Designing a nanobody against ribosomal protein uS8c

A surface that mixes opposite charges with nonpolar groups and exposed backbone poses a hard chemical problem. A binder must cover the nonpolar parts while offering new partners to the polar groups it takes out of water. The target here, small ribosomal subunit protein uS8c from seed plants, presents such a site, spread over helices, strands and loops. Every structure and binding outcome described below is computed rather than measured.

Target sequence: MRGMRILNNALSKIVNAERRGTATTQLHPVSNVMADFLGVMKKRGYIKDFEVVDMHRVGKITVQLAGRLKDCRSLTYRQSIKAKDIQEFKQRKLPTQQWGYIVVRTPEGIVDHEEAIKLNIGGQILGYFY

Starting nanobody sequence: EVQLLESGGGLVQPGGSLRLSCAASGRPLIDITTGWFRQAPGKGREFVATIYRYVTTTYYGDSVKGRFTISRDNSKNTAYLQMNSLRAEDTAVYYCAARPYFSDDYDDPSAYRYWGQGTQVTVSS

The two are predicted to dock like this:
Amino acid sequence: MRGMRILNNALSKIVNAERRGTATTQLHPVSNVMADFLGVMKKRGYIKDFEVVDMHRVGKITVQLAGRLKDCRSLTYRQSIKAKDIQEFKQRKLPTQQWGYIVVRTPEGIVDHEEAIKLNIGGQILGYFY
Amino acid sequence: EVQLLESGGGLVQPGGSLRLSCAASGRPLIDITTGWFRQAPGKGREFVATIYRYVTTTYYGDSVKGRFTISRDNSKNTAYLQMNSLRAEDTAVYYCAARPYFSDDYDDPSAYRYWGQGTQVTVSS
């Protein structure tokens, strides 16, 4: 419900913490979408780890930063995309063609663009990181 | 689609140990949240354990905390439930379950999309 506003705030906090060079940052409040976005970032090595605490109540996530993240953003508007079109979208949004990831919400989960292509599924673009 | 196949159930004496396996196909287990539930006759499904996708964060039901350990071996695409210090009340059909999203309702069976067939664990003298 409130997941996208929480996501926007969380990604901003993460970038700010990365730019300050801090080792960890705490995110609050949390959402399922935020946790899924963080999972994709961890899978690709842009954060070291995260821990979810007390999710049924207030909920907090502690993120361990890797020092590699240059930017992460959610998109202001939702854009549906087919699997075959994801690569072209990536080329327009990311500053380099060799690294960085588009995060997509699909029926099979929140995944990066490489996994969406492998699964041959489209979805809604949530954001990106590089 | 994800398919889950449990194995490792059986008869064990109280105080004994047993390791359940959940072999997954269709997707890497690292990409999905995996849980274990159990159902004794005449009862609903009880949450046992969960391990979140991408991370090592785990949660356990109060009745098994400290005795059971959930883990995942990504190279074999298999999740495990190590059950130690087994008691008669642990007797149940144990189900592996999975979902492709992170969810804060990790202990609610309705939050899980994929289910195995179950494996019987019987703890008896």

Numbering runs sequentially along each chain and follows no antibody convention. Target residues are always called such, and all others belong to the binder.

In the starting model, all three of the nanobody's recognition loops, or CDRs, reach the site. In CDR1, R27 forms a salt bridge with target E108, and D31 with target K43. In CDR2, R53 pairs with target D36, while Y54 rests on the target helix and V55 on target F50. CDR3 sets F102 against the same helix, and P100 and Y101 against the loop around target G109. Each variant is made from, and compared with, the working design, meaning the best design up to that point.

Variant 1. The Y54R/Y101E/S103L variant is predicted to bind far worse than the starting design, which is retained. Originally, Y54 lies against target G39 and K43, Y101 covers target G109 and I110, and S103 in CDR3 only grazes target N32. The variant cannot be placed reliably, so its contacts are unknown. An arginine beside target K42 and K43 may be repelled, but the effects of the three substitutions cannot be separated.

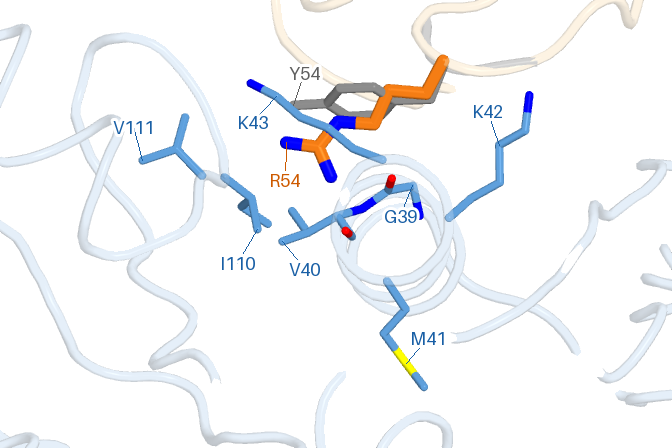
Y54R laid onto the earlier design's pose near target G39, K42 and K43, with the old side chain gray, the new one orange and target residues blue. These views use one predicted model apiece and draw its polar contacts as dashes; some don't hold up in repeat predictions, and the text doesn't count them.

Variant 2. For the binder carrying R53K/Y101G, predicted association is on par with the working design, which stays in place. Lysine keeps the salt bridge to target D36 but loses arginine's hydrogen bond to the backbone of target I110. Glycine gives up the tyrosine's contact with target G109 and I110 and its hydrogen bond to the backbone of target T106. This suggests that the ring at 101 is dispensable here and that either positive side chain can serve at 53.

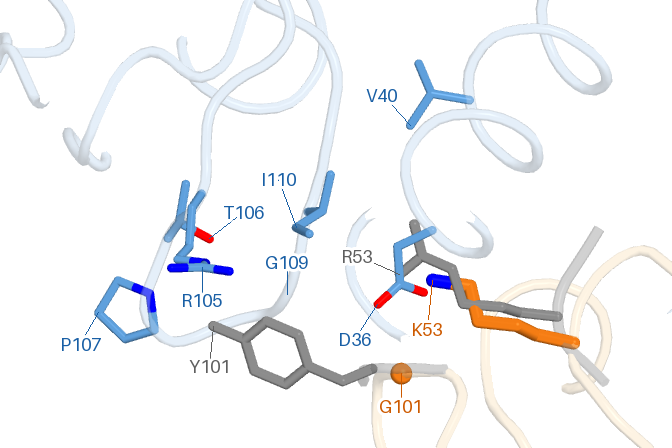
R53K and Y101G with target D36, T106, G109 and I110.

Variant 3. The binder with D31E/D104S/R113K is a stronger predicted candidate and becomes the working design. The longer E31 keeps the salt bridge to target K43 and now also lies along that residue, although the like charge of target E115 remains close. In CDR3, S104 retains a backbone hydrogen bond to target N32 and trades the one to target H56 for close contact with target M55 and H56. K113 preserves a hydrogen bond to the backbone of target P107 and gains a salt bridge with target E108. Meanwhile R27 loses its own bridge, and R53 and Y101 lose their bonds to the target backbone. The gains apparently outweigh these losses, though no single substitution can take the credit.

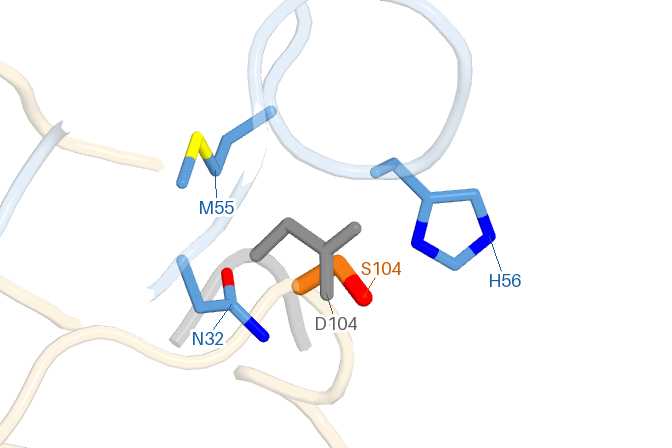
D104S with target N32, M55 and H56.

Variant 4. With R27M/S104T, predicted binding deteriorates sharply, and the pair is dropped. R27 had donated a hydrogen bond to the backbone of target E108, which a methionine side chain cannot do. Threonine adds a methyl branch where S104 fits against target M55 and H56. Either a lost bond or crowding could be responsible, but there is no dependable model of the complex to decide between them.

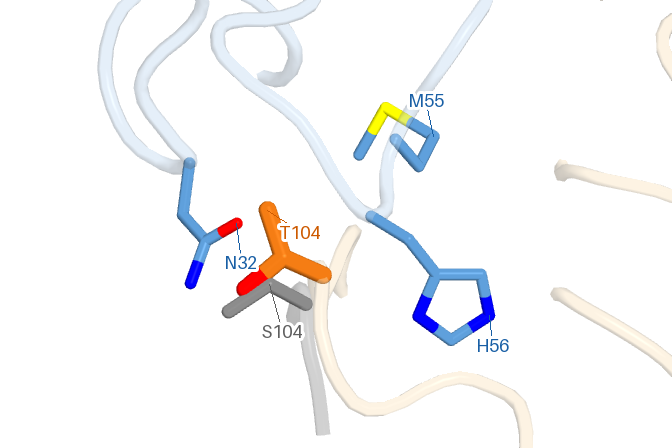
S104T with target N32, M55 and H56.

Variant 5. The Y54G/V55F variant is expected to bind much more weakly and is set aside. In the working design, Y54 spans target G39, K43 and F50, its backbone bonds to target K42, and V55 also meets target F50. The variant has no well-defined placement. Glycine removes a broad ring and loosens CDR2, while phenylalanine needs more room than valine, so moving the aromatic group along by one position probably fails to restore the fit.

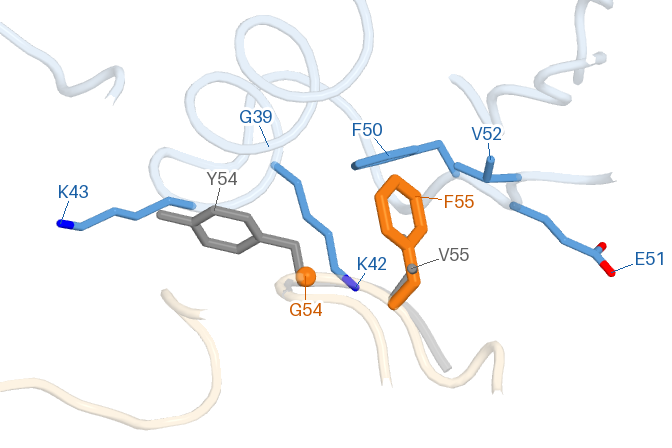
Y54G and V55F superimposed on the earlier design's pose, with target G39, K42, K43 and F50.

Variant 6. For T34I/R53A, computed association is strongly disfavored, leaving the working design unchanged. T34 in CDR1 makes no persistent target contact, whereas R53 supplies a countercharge to target D36. No credible bound arrangement emerges. Because alanine cannot form the salt bridge that lysine preserved in variant 2, R53A is the likelier cause, although an internal effect of T34I remains possible.

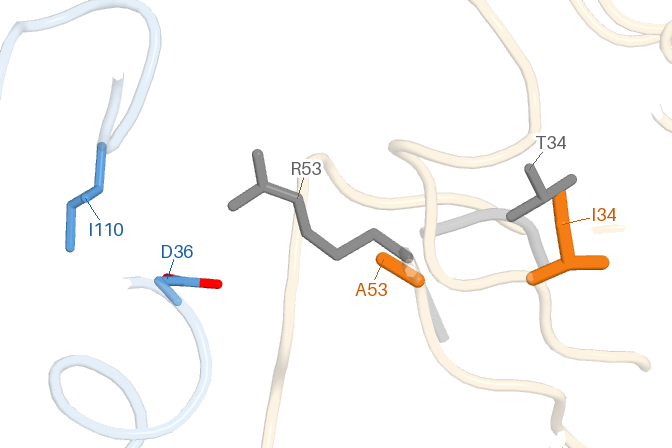
R53A and T34I with target D36 and I110.

Variant 7. The binder with T57V/P100W/Y106L is a far weaker candidate in the prediction and is discarded. Beforehand, T57 in CDR2 hydrogen-bonds to the backbone of target V52, P100 sits against target E108 and G109, and Y106 in CDR3 leans on target H56. Valine lacks threonine's hydroxyl, tryptophan replaces a compact, rigid residue with a bulky one, and leucine removes an aromatic face. Any of these could matter, and the variant's position is too uncertain to show which.

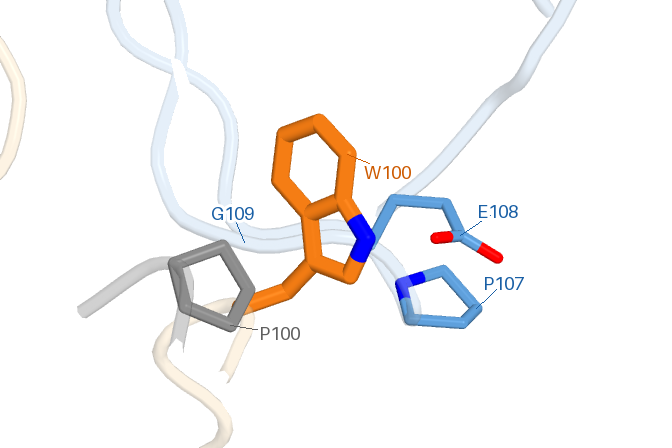
P100W with target P107, E108 and G109.

Variant 8. With Y59D/F102I/Y106F, modelled binding declines, and the working design stands. F102 had nestled among target N32, A35, D36 and F50, while Y106 met target H56 and Y59 in CDR2 just brushed target D54 and M55. The new contacts cannot be assigned. Branched isoleucine may fit the helix less well than a flat ring, and aspartate may be repelled by target D54. The hydroxyl lost at 106 could also contribute.

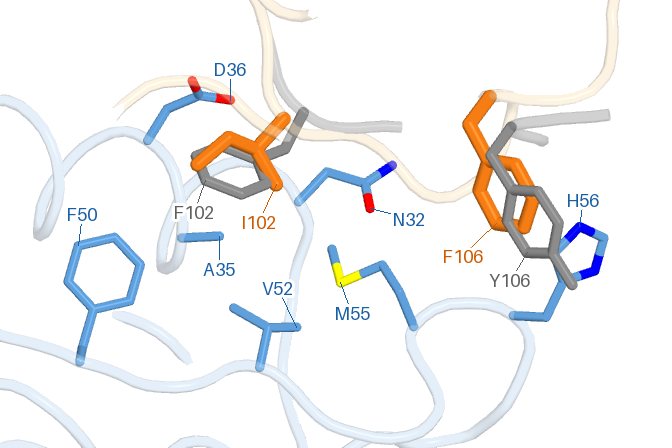
F102I and Y106F with target N32, A35, D36, F50 and H56.

Variant 9. The I32L/R53A variant is predicted to bind far worse and is not kept. I32 in CDR1 has no regular partner on the target, and leucine is a conservative replacement. Once again the complex is poorly defined. A second large decline with R53A, in different company, strengthens the inference that target D36 needs its positive partner.

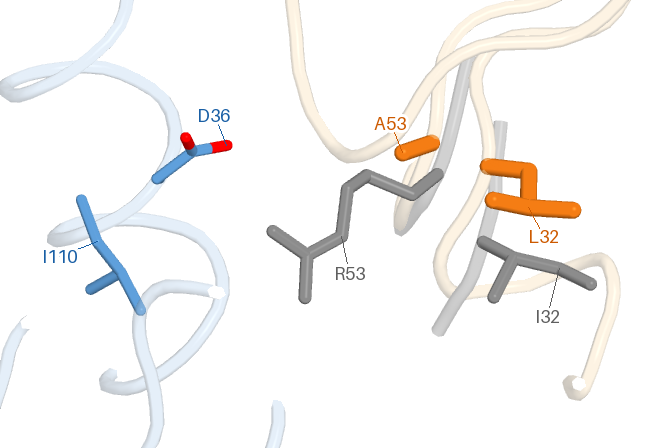
R53A and I32L with target D36 and I110.

Variant 10. For the binder carrying T34I/A111V, predicted association is favored, and both substitutions enter the working design. Neither position, in CDR1 and CDR3 respectively, contacts the target consistently before or after. Elsewhere, Y54 gains contact with target K42, V55 reaches target E51, and the T56 backbone bonds to that same glutamate, while P100 withdraws from target E108 and G109. The more hydrophobic side chains may reposition the loops from within, but direct contacts do not explain the gain. The result also points to R53A as the main liability in variant 6.

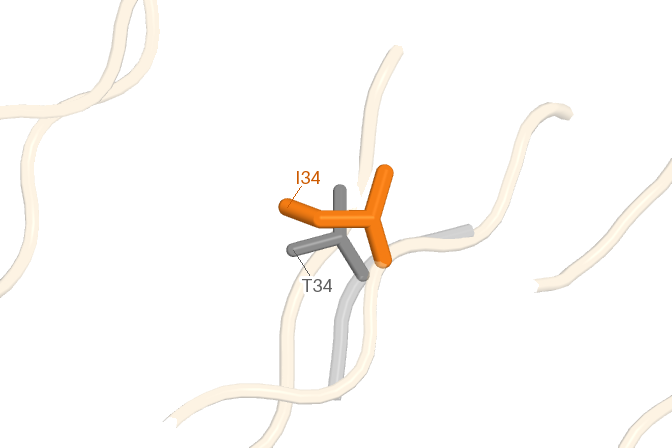
T34I, with no target residue near enough to be drawn.

Variant 11. The binder with L29V/R53A is computed to be a much weaker candidate and is rejected. L29 in CDR1 has no lasting contact with the target, R53 had still paired with target D36, and the variant finds no convincing placement. R53A is never tested alone, but removal of that salt bridge is the simplest explanation shared with variants 6 and 9.

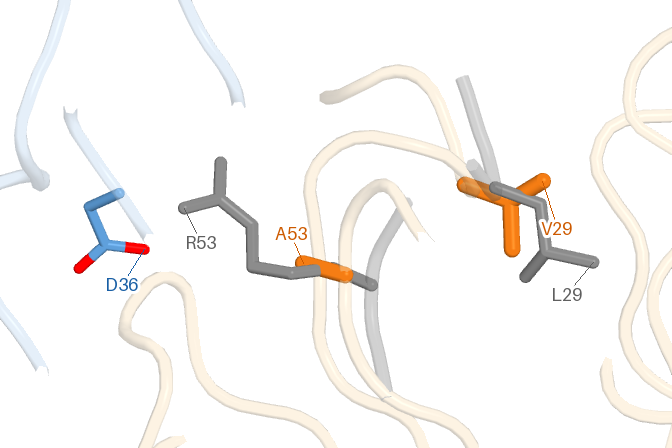
R53A and L29V with target D36.

Variant 12. With E31Q/Y54N/V55T, expected binding falls steeply, so none of these is carried forward. Glutamine removes the charge that paired with target K43. Asparagine replaces a ring that covered target G39, K42 and F50, and threonine puts a hydroxyl where valine met target F50, E51 and V52. No trustworthy complex results, but losing both an ion pair and nonpolar cover is a plausible cause.

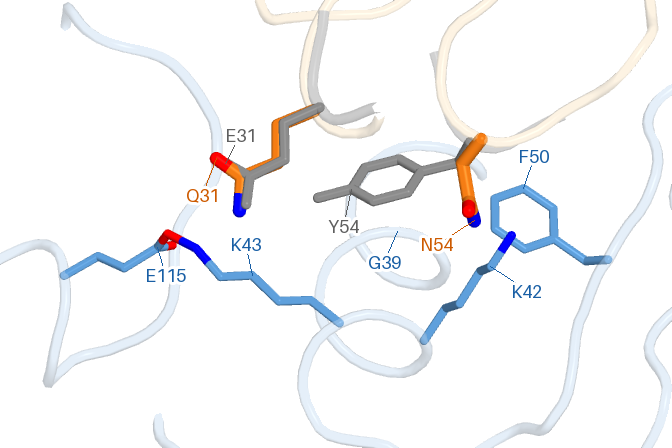
Y54N and E31Q overlaid on the earlier design's pose, with target G39, K42, K43, F50 and E115.

Variant 13. The Y101H/F102S variant is modelled as binding far worse, and the working design is retained. At this stage Y101 only skims target D36, whereas F102 contacts target N32, A35, D36, F50 and M55. The variant's own geometry is unresolved. Since position 101 tolerated glycine in variant 2, suspicion falls mainly on the small, polar serine, which cannot fill the space that phenylalanine leaves.

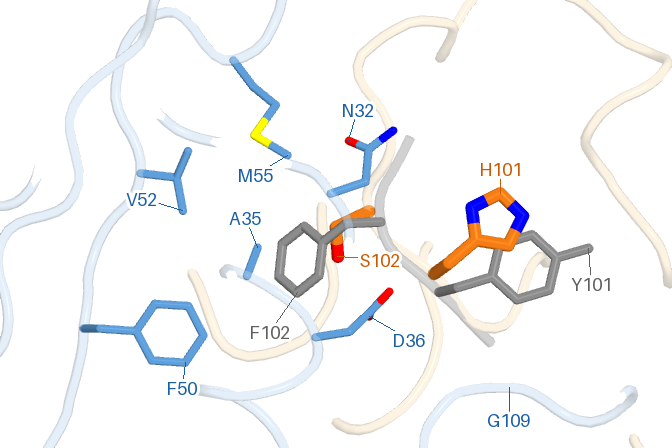
F102S and Y101H laid onto the earlier design's pose, with target N32, A35, D36, F50 and M55.

Variant 14. For I30D/R99N, computed association is favored, and this variant becomes the working design. Neither position 30 in CDR1 nor position 99 in CDR3 engages the target steadily, with the old side chain or the new. Y59 gains a hydrogen bond to the backbone of target D54, and P100 returns to target E108 and G109, while the contacts acquired in variant 10 disappear. Altered loop shape or a more negative net charge might be involved, but the contacts leave the cause open.

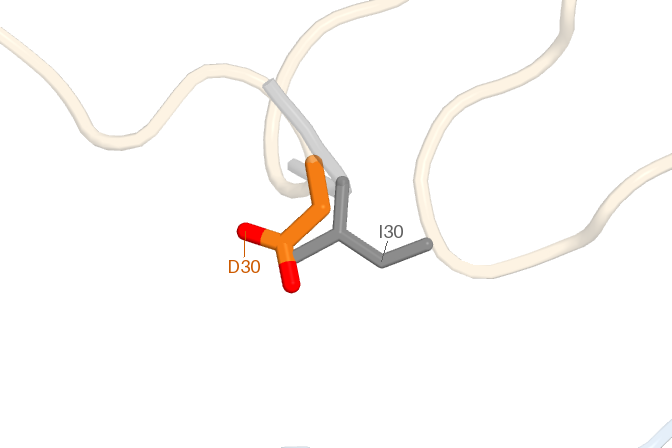
I30D, with no target residue within drawing range.

Variant 15. The binder with Y54N/V55I is a weaker predicted candidate and is not adopted. N54 still touches target G39 and keeps the backbone hydrogen bond to target K42, but it no longer reaches target F50. I55 meets target F50 and V52, just as valine did. Further along CDR2, T57 and Y59 lose their hydrogen bonds to the target backbone, although F102 gains contact with target V52 and M55. Together with variants 1, 5 and 12, this suggests that the tyrosine ring helps seat CDR2, though the bulkier isoleucine may also shift the loop.

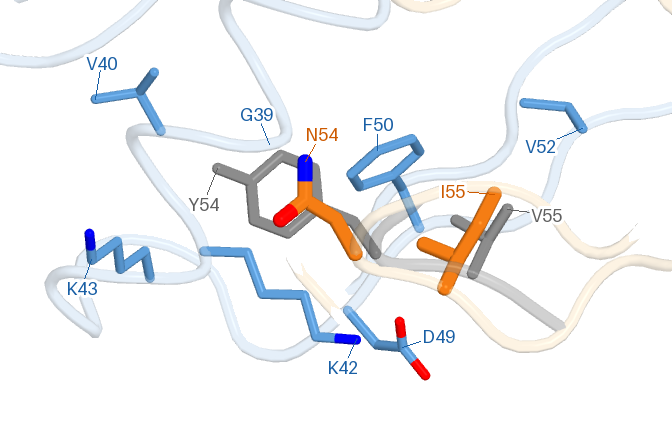
Y54N and V55I with target G39, K42, F50 and V52.

Variant 16. With R53I/Y106Q, predicted binding deteriorates, and the working design is unchanged. Isoleucine loses the salt bridge to target D36 and finds no stable contact in its place. Q106 hydrogen-bonds to target H56, where tyrosine had rested against it. Y54 now touches target A35 and hydrogen-bonds to target D36, while Y59 loses its bonds to the target backbone and E31 fits less closely against target K43. The new role of Y54 may partly make up for the missing charge, which could explain a milder decline than in the R53A variants.

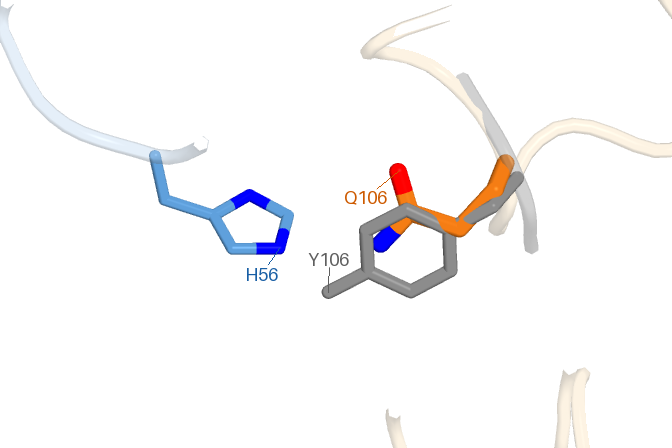
Y106Q with target H56.

Variant 17. The Y101W/K113L variant is expected to bind worse and is set aside. Y101 had lain against target R105, G109 and I110 and hydrogen-bonded to the backbone of target T106. Tryptophan covers target P107, G109 and I110 but lacks that bond. Leucine loses both the salt bridge to target E108 and the hydrogen bond to the backbone of target P107. Given the earlier tolerance for glycine at 101, K113L probably costs more, though that tolerance was seen in a different background.

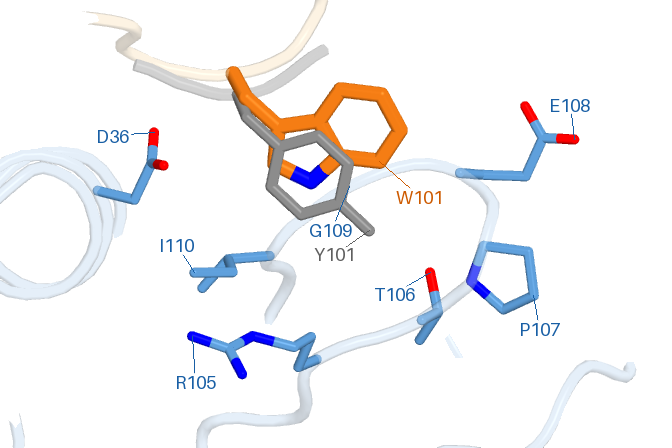
Y101W with target R105, T106, P107, G109 and I110.

The best design overall is variant 14, which carries I30D/D31E/T34I/R99N/D104S/A111V/R113K. It is predicted to bind far better than the starting nanobody, and its interface is modelled with moderate confidence.

Final sequence: EVQLLESGGGLVQPGGSLRLSCAASGRPLDEITIGWFRQAPGKGREFVATIYRYVTTTYYGDSVKGRFTISRDNSKNTAYLQMNSLRAEDTAVYYCAANPYFSSDYDDPSVYKYWGQGTQVTVSS

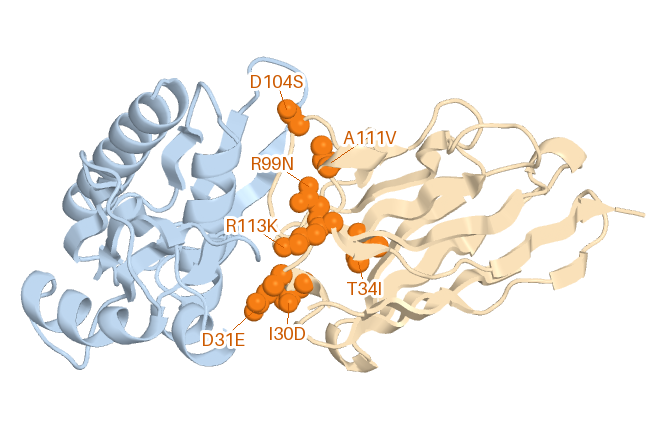
The final complex, with the target pale blue, the binder pale orange and side chains that differ from the start as orange spheres.

The predictions favor a binder that grips the target helix with a positive charge and aromatic rings. Position 53 calls for arginine, or apparently lysine, opposite target D36. Tyrosine at 54 and phenylalanine at 102 reach from the helix to target F50, with a compact, nonpolar valine alongside at 55. Hydroxyl groups at 57 and 59 suit the exposed backbone of target V52, D54 and M55.

Around this core, the favored design has glutamate at 31 for target K43, lysine at 113 for target E108, and arginine at 27 for the backbone of that same target glutamate. A small serine at 104 and a tyrosine at 106 fit the target M55 and H56 loop, and proline at 100 lies against target G109. Position 101 appears more forgiving, and substitutions away from the contact surface can improve predicted binding indirectly.

Because every variant combines substitutions, these preferences remain inferences. The predictions argue most consistently against removing the positive charge at 53 or the rings at 54 and 102, and more tentatively against bulk at 100 or a nonpolar side chain at 113.